A minibinder against a Crassvirales dUTP diphosphatase

The surface that concerns us is a patch of strands and neighbouring loops on the dUTP diphosphatase of an unclassified Crassvirales virus. It offers a binder aromatic rings and isoleucines, interspersed with charged and polar side chains. Our binder, a 94-residue miniprotein, covered it with an opening loop and its first two helices. Every structure and binding change here was computed, and none was measured.

The target: MDTSVKQTTLDVKFKKLYDDAILPYYATEDAVGLDCTAYSIRWDAQYNCWVYGLGFAVELPKGYGGFLYPRSSIYENNLSVCNAVGVIDPDYRGEVSVRFYEARFAKKYKINERCCQLVIMPYPKINVIETNNLSETKRGANGYGSTGK

The starting binder: MIERTDEQLDQMPNIGKIAYLLKRFAVEHGDEGAAEAAAAFAEKLELLNTNPEAYDALRDEIVEELREVFEEFVEEHEEHEELIEEIRELLAEL

A model of the two together, with the target as the first chain:
Amino acid sequence: MDTSVKQTTLDVKFKKLYDDAILPYYATEDAVGLDCTAYSIRWDAQYNCWVYGLGFAVELPKGYGGFLYPRSSIYENNLSVCNAVGVIDPDYRGEVSVRFYEARFAKKYKINERCCQLVIMPYPKINVIETNNLSETKRGANGYGSTGK
Amino acid sequence: MIERTDEQLDQMPNIGKIAYLLKRFAVEHGDEGAAEAAAAFAEKLELLNTNPEAYDALRDEIVEELREVFEEFVEEHEEHEELIEEIRELLAEL
Repeated sequence: MDTSVKQTTLDVKFKKLYDDAILPYYATEDAVGLDCTAYSIRWDAQYNCWVYGLGFAVELPKGYGGFLYPRSSIYENNLSVCNAVGVIDPDYRGEVSVRFYEARFAKKYKINERCCQLVIMPYPKINVIETNNLSETKRGANGYGSTGK
Repeated sequence: MIERTDEQLDQMPNIGKIAYLLKRFAVEHGDEGAAEAAAAFAEKLELLNTNPEAYDALRDEIVEELREVFEEFVEEHEEHEELIEEIRELLAEL
């Protein structure tokens, strides 16, 4: 019995910037993110980080953002995504890339290796409203494993 | 696309970090010699980034050139022992 929420399909345009680039894809049927494949690698001496070009550009629909996440296995590489999550605004048309800081003994991703994942999701426009008061909750100002009662 | 060997991937951050350290020193002290040294390291990183086969063909000559550039920096800045040792450790990995 399927008790999950019904999913809809969103068409998103991807442009290969090079004939031999690999477009993002779902590695498994229930994957949340589209796996992205390294097309180019360089070291950026200005910021002391790896730059991995992914060889494609994307046209996000209005109201949708793109988010580059590490692969779940990144801890085996001793790499960290420089900005924790890469945010791609919907009007960006350049090459999508991901940047990594390396820890000691880093195992770098290689060309044609999947190095990150892309999640595309809708986002609301936020009107920020300042207030002196917030509603009361059981959690209140308690975080990080506050009382479960 | 340009393939990289493990050795090339290991060398890229070492050269880049030296260029970074020398550039920062040059800016902080207004030192043109350090800026020229930083540029020399940055030039070899750019070659490795864009044409690793050419870099490898000249590796021994490049590494010797970079060591000479660093030793000129050392001769002019002997009092900066911590920076010198940090760069020396990175150079030993080339």

Each candidate carried one or more swaps made in the parent, meaning the best design up to that point, and was compared with it.

Candidate 1. Where P13S was made, the binder's predicted affinity climbed sharply. In the first helix, proline had rested against the target's W43, W50 and E102, and serine kept only the tryptophans. The contacts hardly explain the gain, but proline disrupts helical hydrogen bonding, so its removal may have relieved strain. This became the parent.

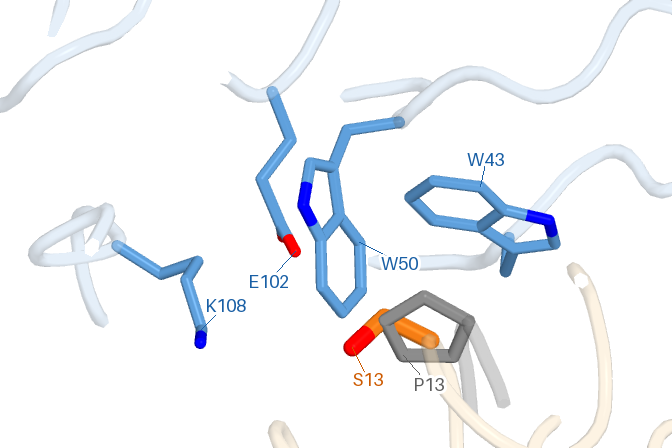
P13S beside target W43, W50, E102 and K108, with the old side chain gray, the new one orange and target residues blue. The close-ups each come from a single predicted structure, whose polar contacts are dashed; the text follows the consensus of the predictions, so the two can differ.

Candidate 2. The mutant with E3F, D6E and K17S had greatly diminished predicted binding. In the parent, loop residue E3 touched target I111, D6 formed a salt bridge with target K110, and K17 lay against target W43 while pairing with E102. The mutant could not be placed reliably. Losing the lysine's charge may have hurt, but no swap was isolated, and none was kept.

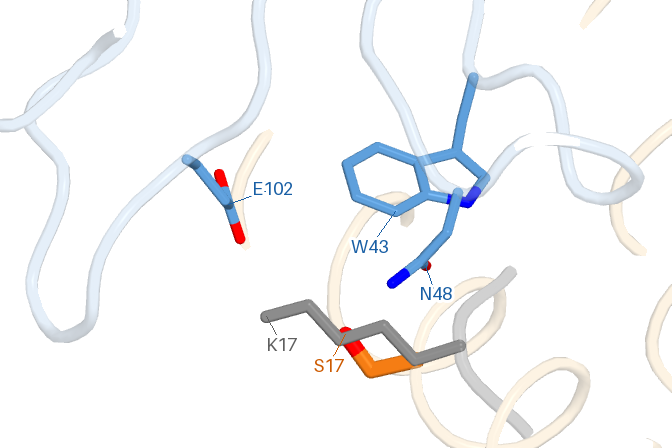
K17S with target W43, N48 and E102.

Candidate 3. Carrying M1W, K17S and Y20N, the design was predicted to be a much weaker binder than the parent, and was dropped. The binder's M1 had nestled among target D20, Y39, I111 and N112, while Y20 in the first helix met target N48. No dependable arrangement emerged. K17S was again a suspect, though again it had company.

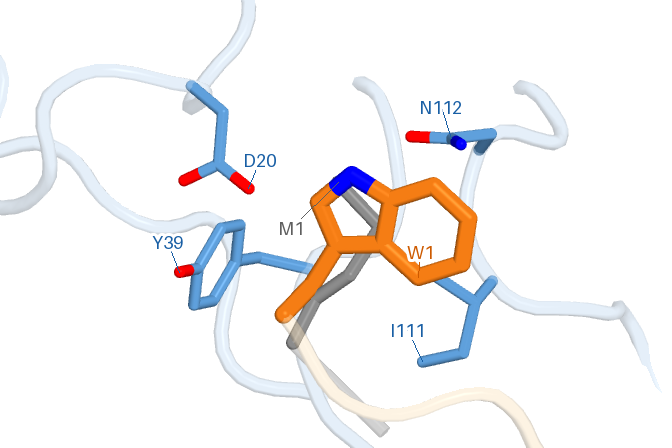
M1W with target D20, Y39, I111 and N112.

Candidate 4. D10N was likely a wash. In the first helix, a salt bridge to target K108 became a hydrogen bond, and elsewhere the binder's L45 gained contact with target A45. A neutral amide apparently served this lysine about as well as an acid did. The parent kept D10.

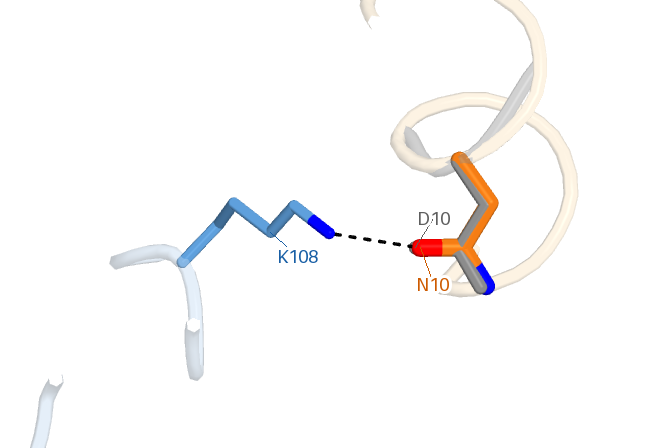
D10N with target K108.

Candidate 5. Where R4D, S13K and K17Q were made, modelled affinity fell steeply. Loop position 4 lost its hydrogen bond to the backbone of target I41. The salt bridge to target E102 moved from binder position 17 to 13, and the binder's D10 ended up near that like-charged glutamate. Contacts with target N112, I111 and R42 were also lost. The replacement bridge evidently could not offset the combined changes, and the parent stayed.

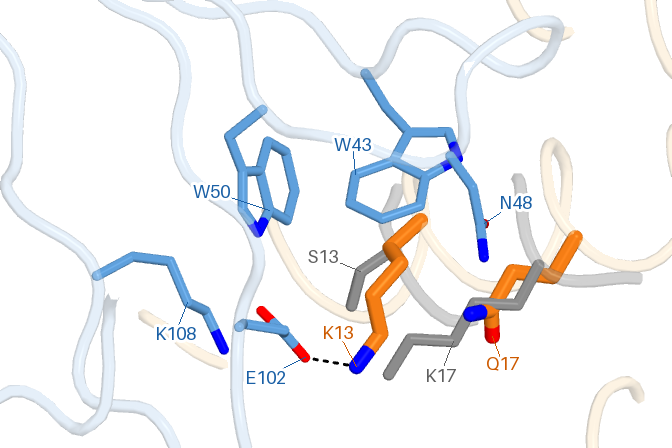
S13K and K17Q with target W43, N48, W50, E102 and K108.

Candidate 6. The R4W mutant showed enhanced binding in the prediction. Arginine's hydrogen bond to the target backbone gave way to a tryptophan lying against target S40, I41 and I111. A broad ring plausibly suited those isoleucines by shielding their nonpolar surface from water. The swap was carried forward.

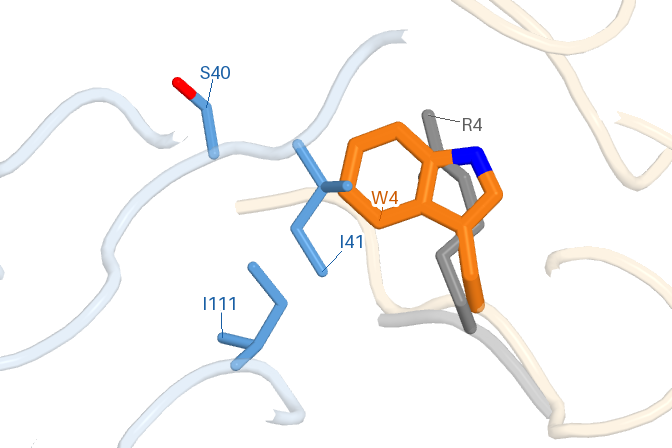
R4W with target S40, I41 and I111.

Candidate 7. Carrying Q11H, the design was expected to bind no differently from the parent. Neither glutamine nor histidine made lasting contact with the target from this first-helix position, which probably explains the indifference. Q11 remained.

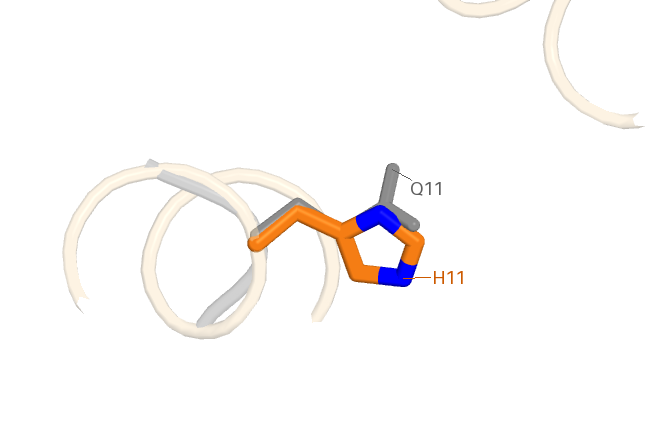
Q11H, with no target residue near enough to draw.

Candidate 8. The combination of K17E, L45F and N49L was likely a major setback. In the parent's second helix, L45 touched target W43 and A45, while N49 leaned on target R42 and hydrogen-bonded to the backbone of W43. The variant had no trustworthy placement. Glutamate could have repelled target E102, phenylalanine could have crowded the interface, and leucine's side chain cannot hydrogen-bond. Any of these might have mattered, and all were discarded.

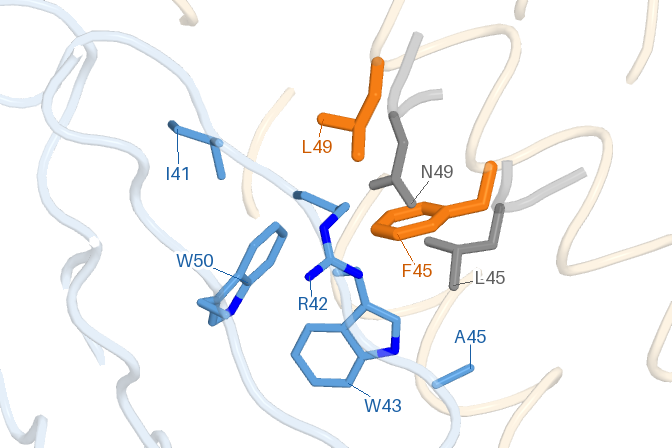
N49L and L45F with target I41, R42, W43, A45 and W50.

Candidate 9. Where I2D, M12P and V27E were made, computed affinity plunged. The binder's I2 had only grazed target I111, and V27 had no steady partner, but M12 had covered target I41, R42 and W50. No convincing complex formed in the model. Proline might have cost that cover and distorted the first helix, although its share of the blame was unresolved. The parent stood.

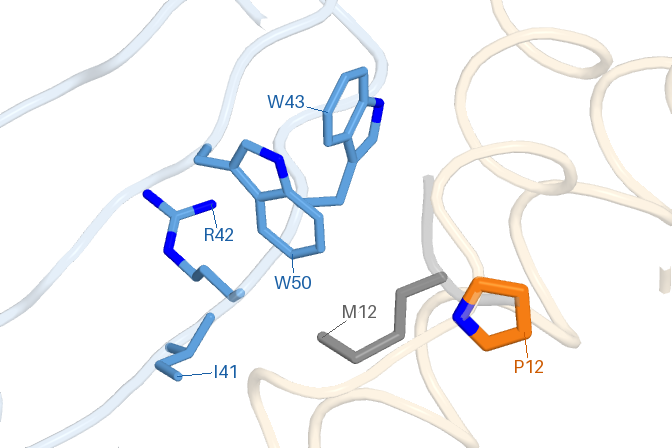
M12P, laid onto the earlier design's pose, with target I41, R42, W43 and W50.

Candidate 10. The mutant with I2D alone had greatly diminished predicted binding and was set aside. Both side chains merely brushed target I111 from the opening loop, so the contacts do not explain the loss. It does show that the previous candidate could have fared badly even without its proline.

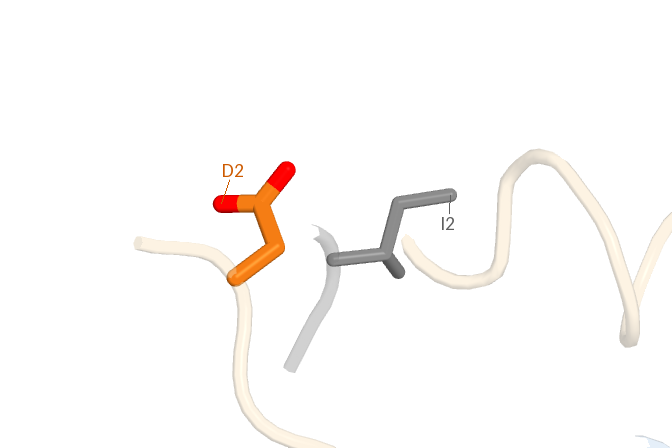
I2D, with no target residue near enough to draw.

Candidate 11. Carrying Y20H, the design was predicted to bind about as well as the parent. Histidine kept the contact with target N48 and added hydrogen bonds to the backbone of A45 and Q46, while the binder's K17 settled against target E102. New hydrogen bonds may only repay the cost of taking polar groups out of water. Y20 was retained.

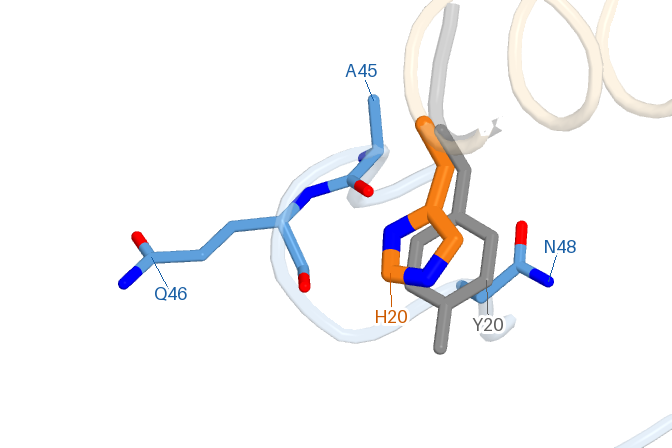
Y20H with target A45, Q46 and N48.

Candidate 12. Together, M1N, W4F and N49E were likely an improvement. Asparagine stayed against target Y39 and I111 but left D20, and phenylalanine kept I41 but gave up S40 and I111. Glutamate preserved position 49's contact with target R42 and hydrogen bond to the W43 backbone. Its negative charge may have suited the arginine, but the contacts showed no clear gain, and no single swap can take credit. All three entered the parent.

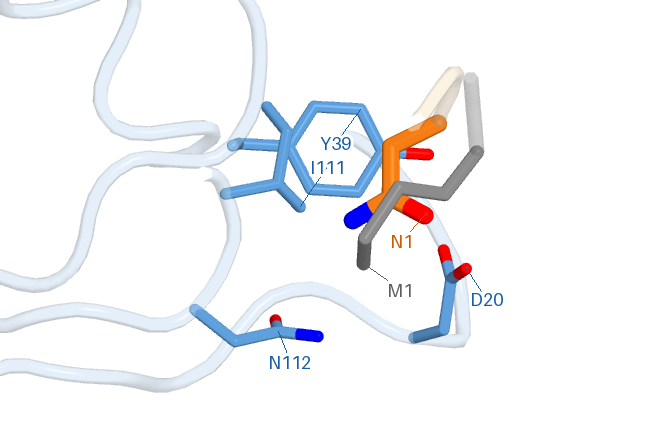
M1N with target D20, Y39, I111 and N112.

Candidate 13. Where E49D was made, predicted affinity dropped. Aspartate lost the hydrogen bond to the backbone of target W43 and scarcely reached I41 and R42. The binder's N1 also lost target I111, and M12 lost I41. With the charge unchanged and the side chain a carbon shorter, geometry seemed to matter. Length alone was probably not the whole story, since the similarly short asparagine had made that bond. E49 stayed.

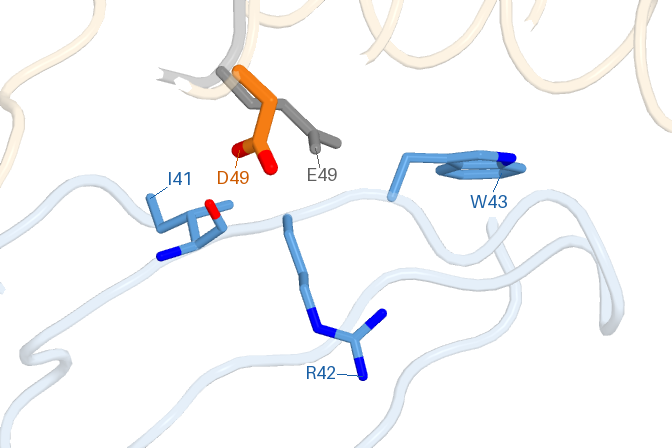
E49D with target I41, R42 and W43.

Candidate 14. The G16I mutant had severely diminished binding in the model. This first-helix glycine had lain just within reach of target W43, A45 and N48, and with isoleucine no reliable fit was found. A bulky, branched side chain probably had no room there. Glycine was kept.

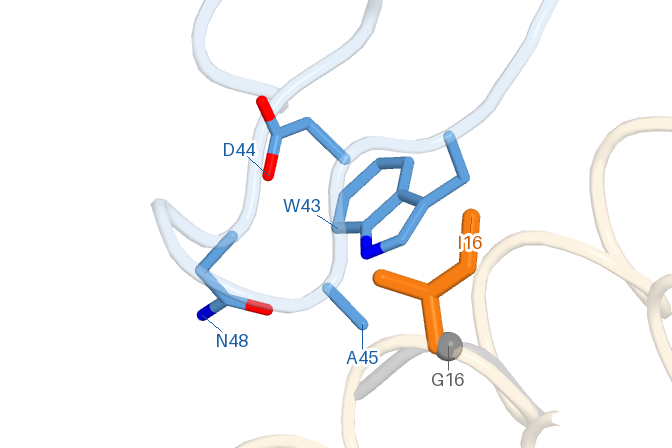
G16I, laid onto the earlier design's pose, with target W43, D44, A45 and N48.

Candidate 15. Carrying I2S, F4H and D6E, the design was expected to bind far more weakly than the parent. Position 2 still skimmed target I111, but histidine lost phenylalanine's contact with I41. Glutamate, despite retaining the charge, lost the salt bridge to target K110, and the binder's L9 also parted from that lysine. The causes could not be separated, and the swaps were not adopted.

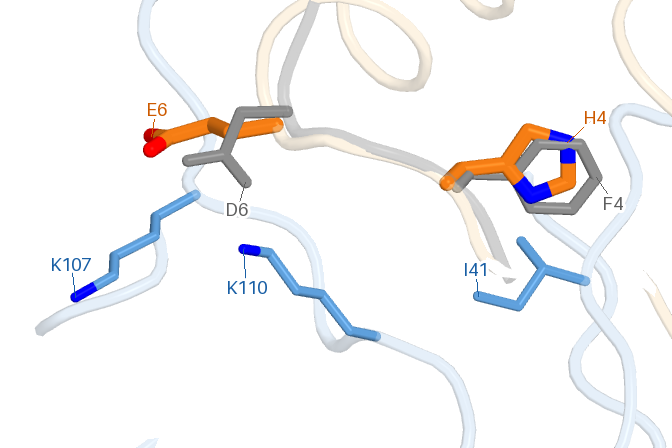
F4H and D6E with target I41, K107 and K110.

The best design overall was candidate 12, predicted to be far better than the start, from which it differed by M1N, R4F, P13S and N49E.

Its sequence: NIEFTDEQLDQMSNIGKIAYLLKRFAVEHGDEGAAEAAAAFAEKLELLETNPEAYDALRDEIVEELREVFEEFVEEHEEHEELIEEIRELLAEL

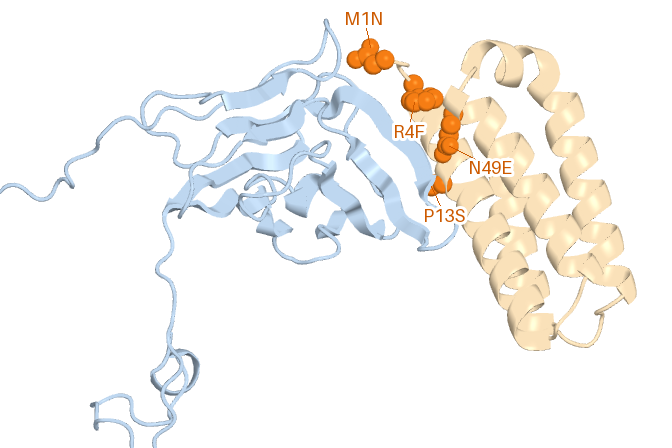
The whole final complex, with the target pale blue, the binder pale orange and side chains that differ from the start as orange spheres.

So what did this target want? The predictions favored nonpolar cover for its I41, W43 and W50, supplied by the binder's L9, M12 and L45 and a hydrophobic aromatic ring at position 4. They favored serine over proline at 13, beside the tryptophans, where it also hydrogen-bonded to target E102 in the final model. Around that centre, binder D6 paired with target K110, K17 with E102, and D10 with K108, although asparagine did equally well at 10. Position 49 appeared to need a polar side chain able to bond to the target's W43 backbone, while 20 accepted tyrosine or histidine.

The predictions argued against bulk at binder position 16 and aspartate at 2 or 49. Less certainly, because those swaps never came alone, they also argued against replacing D6 or K17.